Researcher: The target is a 4,5-dioxygenase from Pseudomonadota.

Target sequence: MSDRPSDSEGVDRPDAVPSATPGGIKSVGGTGASPATTGGGIEGWHAHLYYATPEERAVAAEIREAIAALFPAAMLGRWRDQPVGPHPMAMYQVPFTPELLPALLPWLALNRRGLTVLVHPETGRQRADHSAHALWLGAVLPLKLDSLPE

Starting binder: MEISEEQLRAAMSAAGLAYVESGNFDASLDELDKLDLPDENQDAIDALLVEYPSGRFYPSGGDLYFVYDRDGERRYERIPEGEVAAFARRLLQ

Modelled complex:
């Protein structure tokens, strides 16, 4: 935590240094760039909506239509009805830019209707993005991390 | 759907490059998903990716290859233009 002075109550001589302010949070999220090669920045996000049964697939289809209507900036991937890559279940993916996260993530949390959703960043570190960096809504699924490079 | 063969092979090439250059499997799917592929081609591509977890497309020298592991050996097989579905049927049998 950067040492921001508490609220300055000080007497304040007009020429006094403003005491450390209400330390508004010094946000680094909007100001600093991390080096691209270390994966410190987030280039984008994916959501993966998993389903196992025809009934769950029908729910996933309704969610897909809602995403198309409410979040046209997000991309809707094709249905993958059999596991591919690290994904242990059927799913479709929804890549989106970081600017959409504050709107899409809460909507998914409230509207996933019991389906498991993985949301993860794209940092360049594939295995970490699907593990230490992952956000799970619902169950945590056993991703096949060994299929991903570091 | 009215995807040209050139557009299909460009998408498969872009998916392969995304995977080769960064190891990013999800991004490779995004490249394929940018086009509304005819069902036969989509099914063929999906079947290859389901059967060969390490499988990927690889553009080289003006050709397109499917690269995969079978019996502990890395294999490179050229995908003839216009024959993605036939290629997949042959390889998966």
């Amino acid at each position: 935590m950067s040492d921001r002075p508490s609220d300055s109550e000080g007497v304040d001589r007009p020429d006094a240094v403003p005491s450390a302010t209400p330390g508004g949070i010094k946000s680094v999220g909007g100001t600093g760039a991390s080096p691209a090669t270390t994966g410190g920045g987030i280039e984008g996000w994916h959501a993966h909506l998993y389903y196992a049964t025809p009934e769950e697939r029908a729910v996933a289809a309704e969610i897909r239509e809602a995403i198309a209507a409410l979040f046209p900036a997000a991309m809707l991937g094709r249905w993958r009805d059999q596991p591919v890559g690290p994904h242990p279940m059927a799913m479709y993916q929804v890549p989106f830019t970081p600017e959409l996260l504050p709107a899409l993530l809460p909507w998914l949390a409230l509207n996933r209707r019991g389906l498991t959703v993985l949301v993860h960043p794209e940092t360049g570190r594939q295995r970490a993005d699907h593990s230490a960096h992952a956000l799970w809504l619902g169950a945590v699924l056993p991703l096949k991390l060994d299929s991903l490079p570091e | 759907m009215e995807i040209s063969e050139e557009q299909l092979r460009a998408a498969m090439s872009a998916a392969g490059l995304a995977y080769v250059e960064s190891g990013n499997f999800d991004a490779s799917l995004d490249e394929l998903d940018k086009l509304d592929l005819p069902d036969e081609n989509q099914d063929a591509i999906d079947a290859l990716l389901v059967e060969y977890p390490s499988g990927r497309f690889y553009p080289s020298g003006g050709d397109l290859y499917f690269v995969y592991d079978r019996d502990g050996e890395r294999r490179y097989e050229r995908i003839p233009e216009g024959e993605v579905a036939a290629f997949a049927r042959r390889l998966l049998q």

Modeller: None of these binders has been made or tested, so every structure and effect on binding is a prediction.

Researcher: With the starting binder as the template, what does D30T do?

Modeller: It ranks far worse. In the binder's second helix, D30 hydrogen-bonds to the target's H46 and Q93 and rests against P95. Threonine is neutral and branched, probably a poor substitute for that carboxylate, and the mutant has no reliable placement on the target.

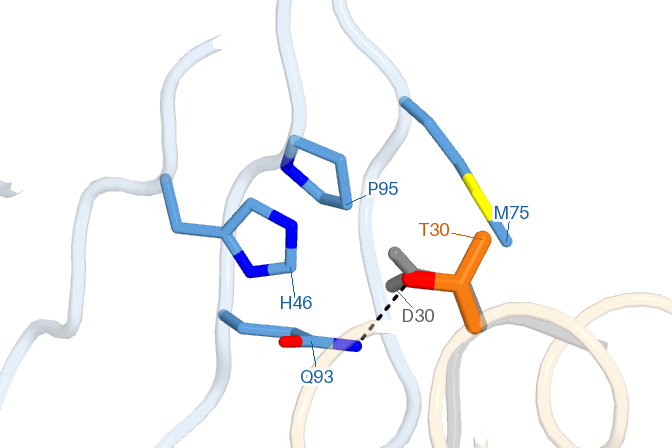
D30T near target H46, M75, Q93 and P95, with the old side chain gray, the new one orange and target residues blue. Throughout, dashed lines are the polar contacts of just the one model drawn; the text goes by what most predictions agree on, which may be fewer bonds.

Researcher: How about F25L?

Modeller: Predicted binding is much weaker. F25, in the same helix, lies against the target loop at V84, G85 and P86. Leucine is also hydrophobic, yet no dependable pose emerges, suggesting that the broad, flat ring matters.

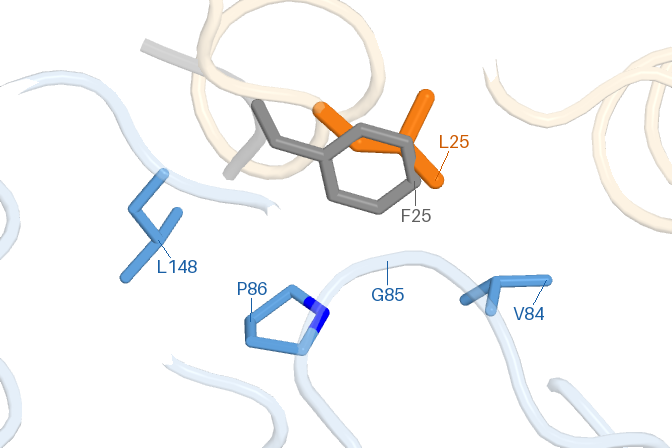
F25L beside target V84, G85, P86 and L148.

Researcher: And D30T+Q42F?

Modeller: That pair ranks far worse. The binder shifts, and T30 keeps the hydrogen bond to target Q93 and touches M75 but loses H46. In the third helix, F42 lies against target R78 and R80 but cannot make glutamine's hydrogen bond to R78. New contacts elsewhere, including backbone bonds to target Q126, evidently do not compensate.

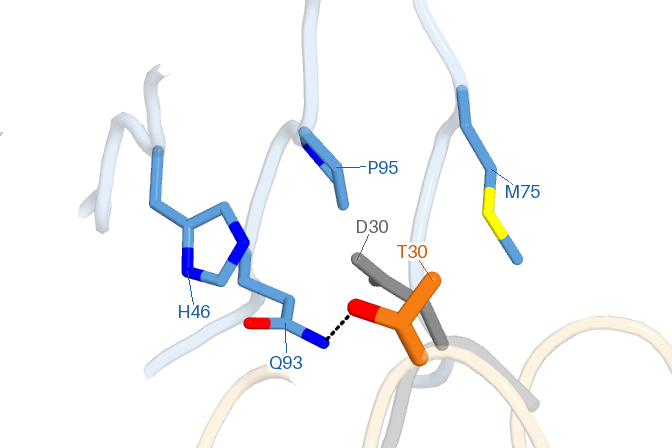
D30T near target H46, M75, Q93 and P95, with the old binder overlaid on the new pose.

Researcher: What happens with L35V+D36S?

Modeller: These loop changes are predicted to diminish binding sharply, leaving the pose uncertain. L35 only grazes target R78, while D36 forms a salt bridge with it. Serine gives up that charge, though the valine could also be responsible.

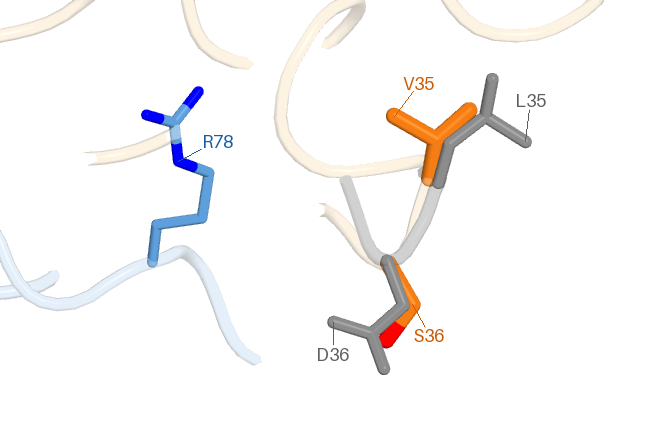
L35V+D36S beside target R78.

Researcher: What about D26E+L32I?

Modeller: It ranks far below the template, with no trustworthy pose. D26, in the second helix, hydrogen-bonds to the target's H48, H87, H120 and H130, while L32 just brushes target R80. Glutamate keeps the charge but may be too long for that histidine cluster, although its effect cannot be separated from the isoleucine's.

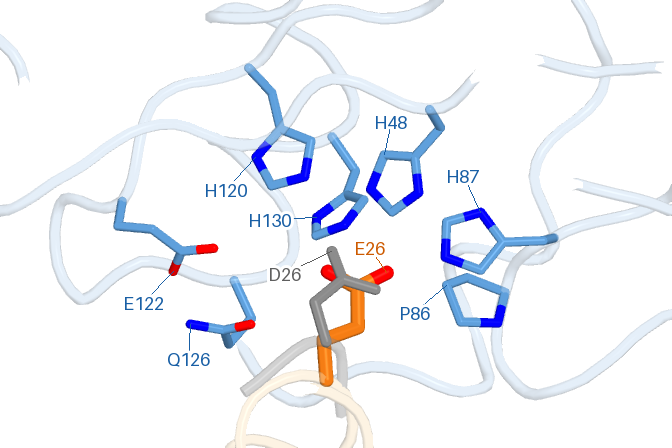
D26E overlaid on the template's pose, among target H48, H87, H120, E122 and H130.

Researcher: How does N24Y fare?

Modeller: It is predicted to bind more weakly. The binder's loop residue N24 hydrogen-bonds to target E122 and touches Q126. Tyrosine, perhaps too bulky for that spot, meets target P149 instead. The binder shifts, and its D36 loses the salt bridge to R78.

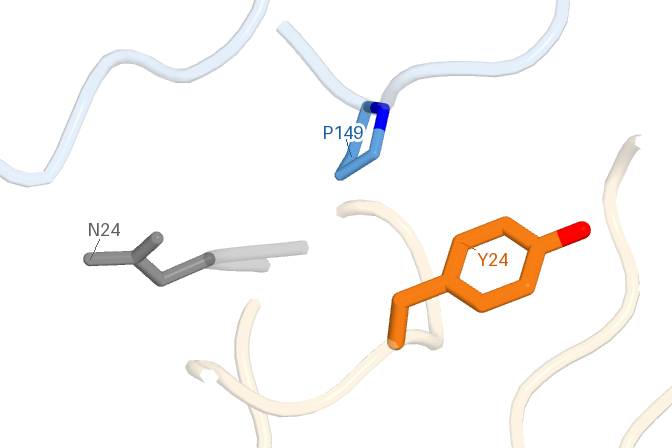
N24Y beside target P149, with the old binder overlaid on the new pose.

Researcher: And L37F+D46A?

Modeller: The mutant ranks much worse and has no well-defined pose. L37, in a loop, makes only glancing contact with target R78, but D46 in the binder's third helix forms a salt bridge with target R80. Losing that bridge is a plausible cause, as is the added bulk at 37.

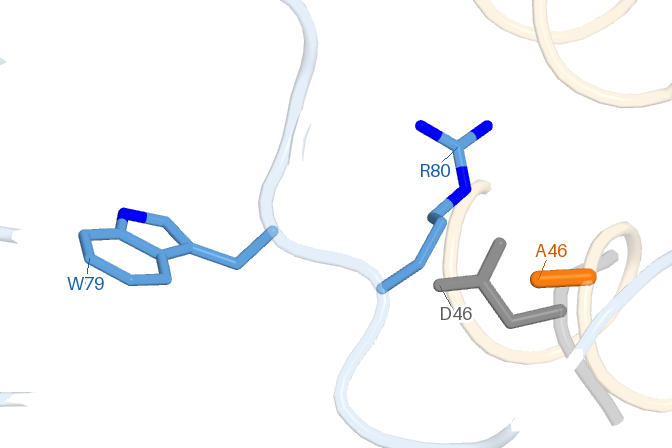
D46A overlaid on the template's pose, near target W79 and R80.

Researcher: What does D26Q do?

Modeller: On its own, it is predicted to diminish binding greatly, and the binder's position becomes uncertain. Glutamine can still hydrogen-bond, but it is longer and neutral. The target's histidine cluster seems to favor a short carboxylate, even with the like-charged E122 nearby.

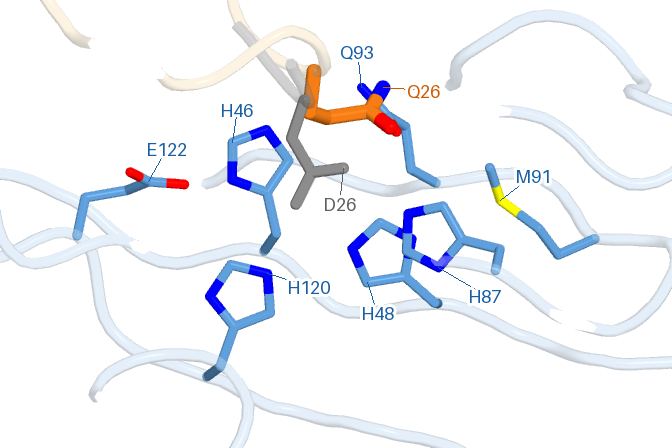
D26Q overlaid on the template's pose, among target H46, H48, H87, Q93, H120 and E122.

Researcher: What about D26F+D46Q?

Modeller: This ranks far worse, without a credible pose. Phenylalanine cannot replace aspartate's hydrogen bonds to the target histidines, and glutamine cannot form the salt bridge with target R80. Either loss could contribute.

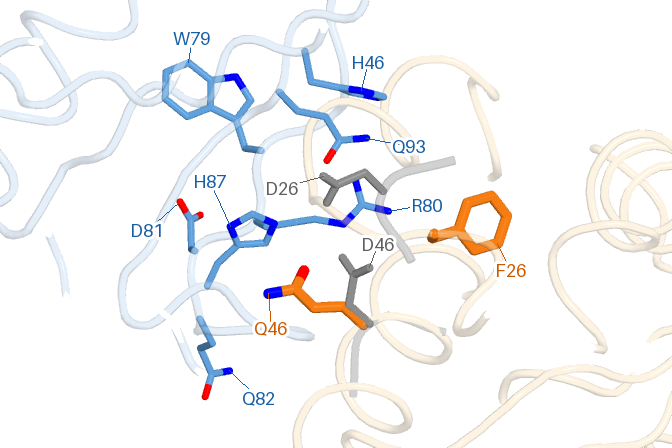
D26F+D46Q overlaid on the template's pose, near target H46, R80, Q82, H87 and Q93.

Researcher: And F25S?

Modeller: Binding is predicted to be far weaker, and no pose is dependable. Small, polar serine offers little surface to the target's V84, G85 and P86, which fits the idea that this loop favors a large ring.

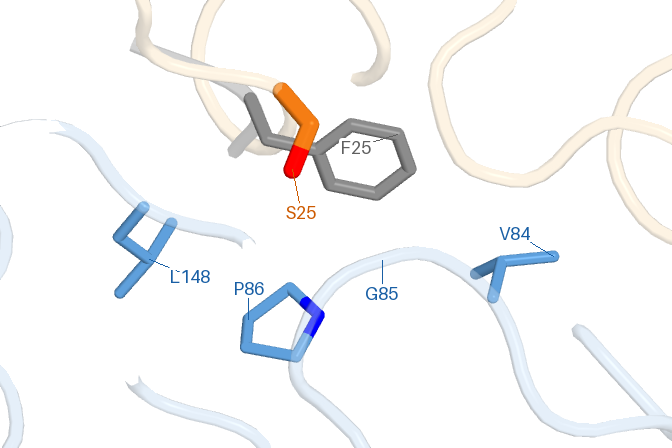
F25S overlaid on the template's pose, beside target V84, G85, P86 and L148.

Researcher: How does D33H do?

Modeller: It ranks much worse and cannot be placed reliably. D33, in the second helix, sits against target G77 and R78, hydrogen-bonds to the R78 backbone and forms a salt bridge with R80. Histidine is larger and lacks the negative charge that presumably suits this arginine-rich loop.

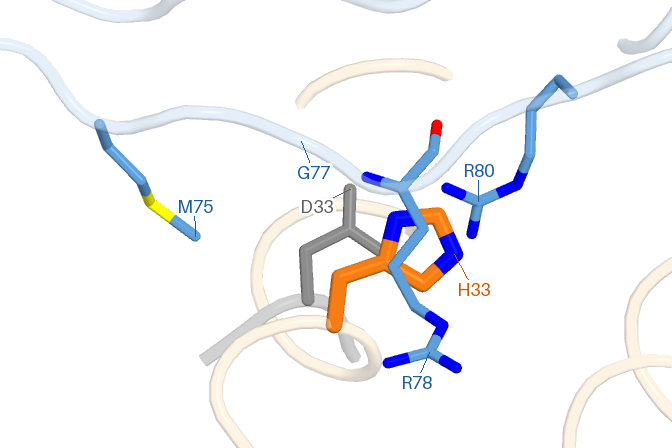
D33H overlaid on the template's pose, near target M75, G77, R78 and R80.

Researcher: What about N24D?

Modeller: The ranking is essentially unchanged, so the template stays. Aspartate still touches target Q126, but trades the hydrogen bond to E122 for a like-charge encounter. The binder shifts, and the backbones of its G23 and F25 gain hydrogen bonds to Q126, which may offset the repulsion.

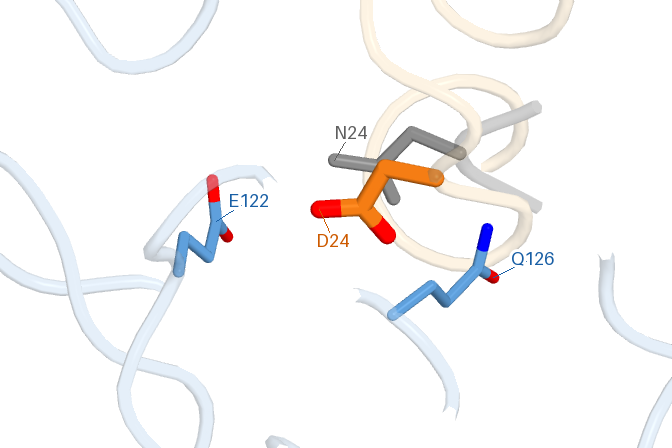
N24D beside target E122 and Q126.

Researcher: And D33L?

Modeller: It is predicted to bind far more weakly, with the pose in doubt. Leucine resembles aspartate in shape but can neither hydrogen-bond to the target's R78 backbone nor pair with R80. Together with the histidine result, this points to a need for the carboxylate.

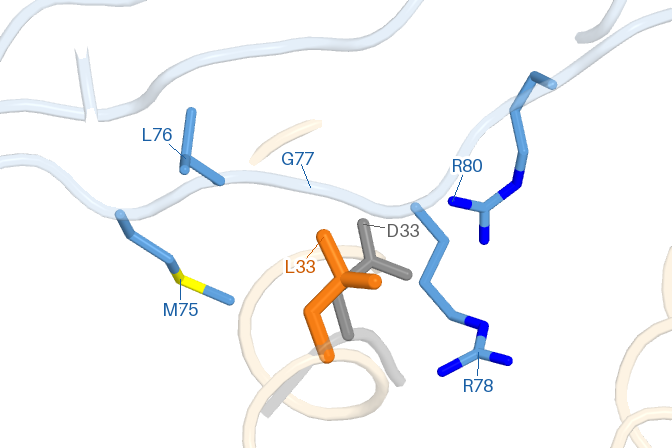
D33L overlaid on the template's pose, near target M75, G77, R78 and R80.

Researcher: What does V20D do?

Modeller: It is predicted to boost binding and becomes the template. Neither valine nor aspartate at this loop position keeps steady contact with the target. Elsewhere, the binder's G23 and F25 gain backbone hydrogen bonds to target Q126. At target R78, a salt bridge from D39 replaces the one from D36, and Q42 loses its hydrogen bond. The effect is probably indirect, and the contacts leave it unexplained, since the same Q126 bonds appear in mutants that rank no better.

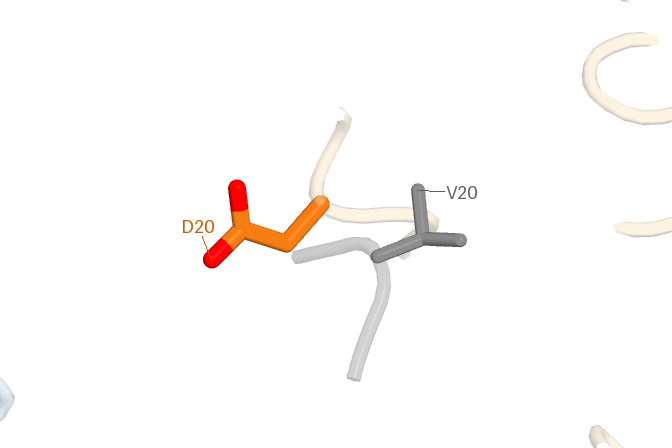
V20D, with the old binder overlaid on the new pose and no target residue close enough to show.

Researcher: On that template, how does F25P fare?

Modeller: It ranks worse. Proline touches target L148 but gives up the ring's contact with V84, G85 and P86. Lacking a backbone NH, it also cannot donate a hydrogen bond to target Q126, and the binder's G23 loses its bond there too.

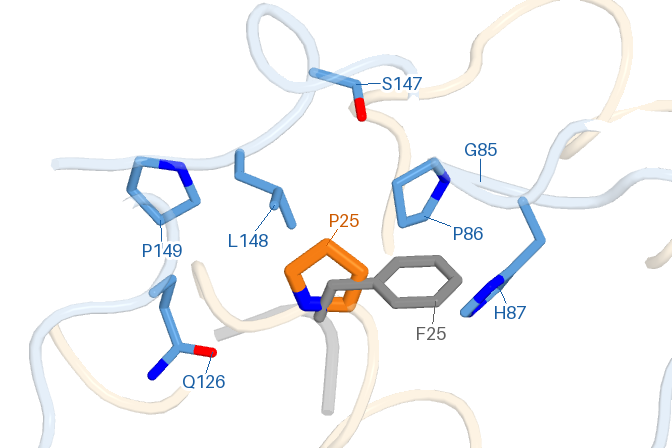
F25P near target G85, P86, Q126 and L148.

Researcher: What about S22P+V50S?

Modeller: This mutant is predicted to bind more tightly, and both changes are carried forward. Proline keeps serine's contact with target P149 and may stiffen the binder's loop. In the third helix, S50 exchanges valine's contact with target Q82, P83 and V84 for a hydrogen bond to the P83 backbone. The binder's F25 also reaches target L148 and its D46 meets Q82, while the D39 salt bridge disappears. Neither change can be credited alone.

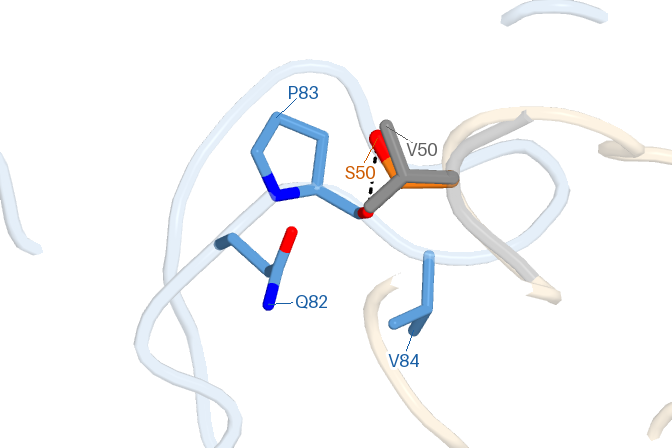
V50S beside target Q82, P83 and V84.

Researcher: And A47D?

Modeller: It ranks about level with the template and is not kept. A47, in the third helix, scarcely reaches target Q82, whereas aspartate hydrogen-bonds to it. The new bond may only repay the cost of drawing polar groups away from water.

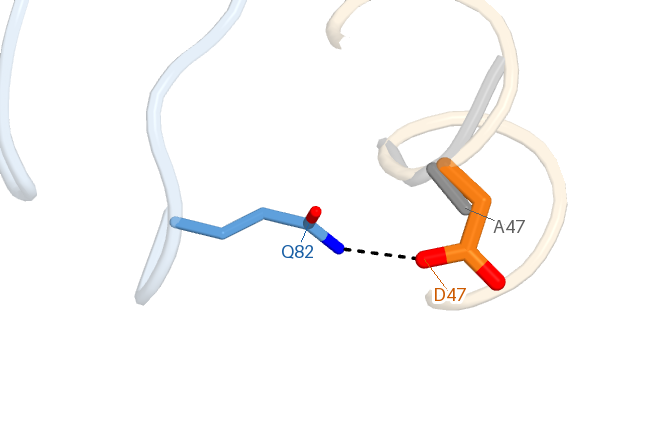
A47D beside target Q82.

Researcher: How about P22S+S50H?

Modeller: Predicted binding falls steeply, and no reliable pose remains. The mutant replaces both the proline against target P149 and the serine bonded to the P83 backbone. Earlier templates accommodate serine at 22, so histidine at 50 is the likelier cause, perhaps because it crowds the target loop.

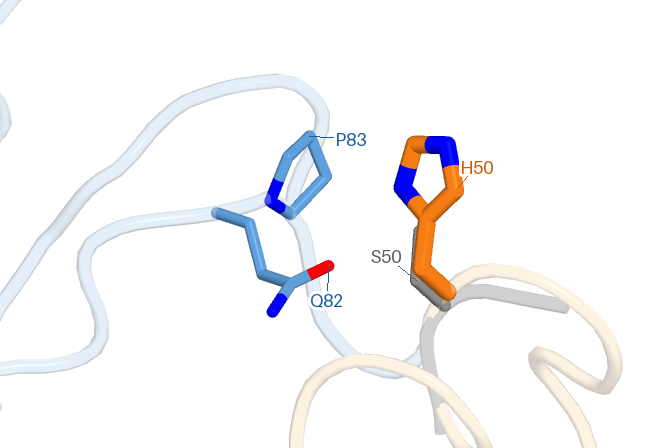
S50H overlaid on the template's pose, beside target Q82 and P83.

Researcher: Which design is best overall?

Modeller: The one carrying V20D+S22P+V50S. It ranks far better than the start, and its interface is predicted with confidence.

Final binder: MEISEEQLRAAMSAAGLAYDEPGNFDASLDELDKLDLPDENQDAIDALLSEYPSGRFYPSGGDLYFVYDRDGERRYERIPEGEVAAFARRLLQ

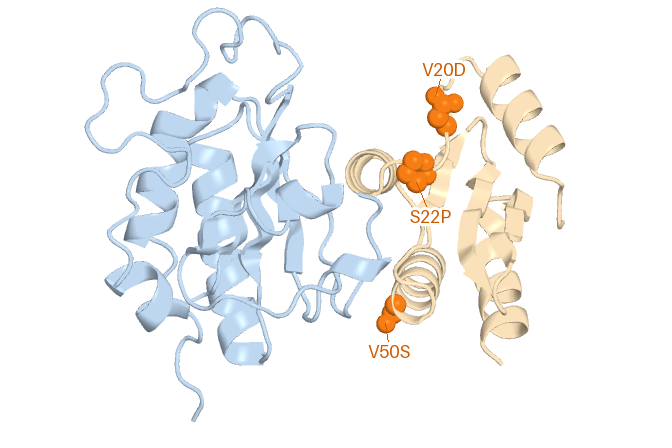
The final complex, with the target pale blue, the binder pale orange and side chains that differ from the start as orange spheres.

Researcher: What does this target want from a binder?

Modeller: The predictions favor a second helix carrying one aromatic ring and several aspartates. The binder's F25 covers target V84, G85, P86 and L148, D30 hydrogen-bonds to H46 and Q93, and D33 engages the R78 backbone and R80. Aspartate is also favored at 26, though the reason is less certain: in the final model it rests against target H46 without its initial hydrogen bonds to the histidine cluster.

Around that core, they favor keeping the binder's D46 paired with target R80 and its Q42 bonded to R78, although both are changed only alongside other positions. The gains come from aspartate at 20, which has no steady target contact, and from proline at 22 combined with a small hydroxyl side chain at 50. Position 24 accepts asparagine or aspartate, and 47 alanine or aspartate.

The predictions argue against replacing the ring at 25 with a smaller side chain, removing the charge at 26, 30 or 33, or adding bulk at 24 and probably at 50.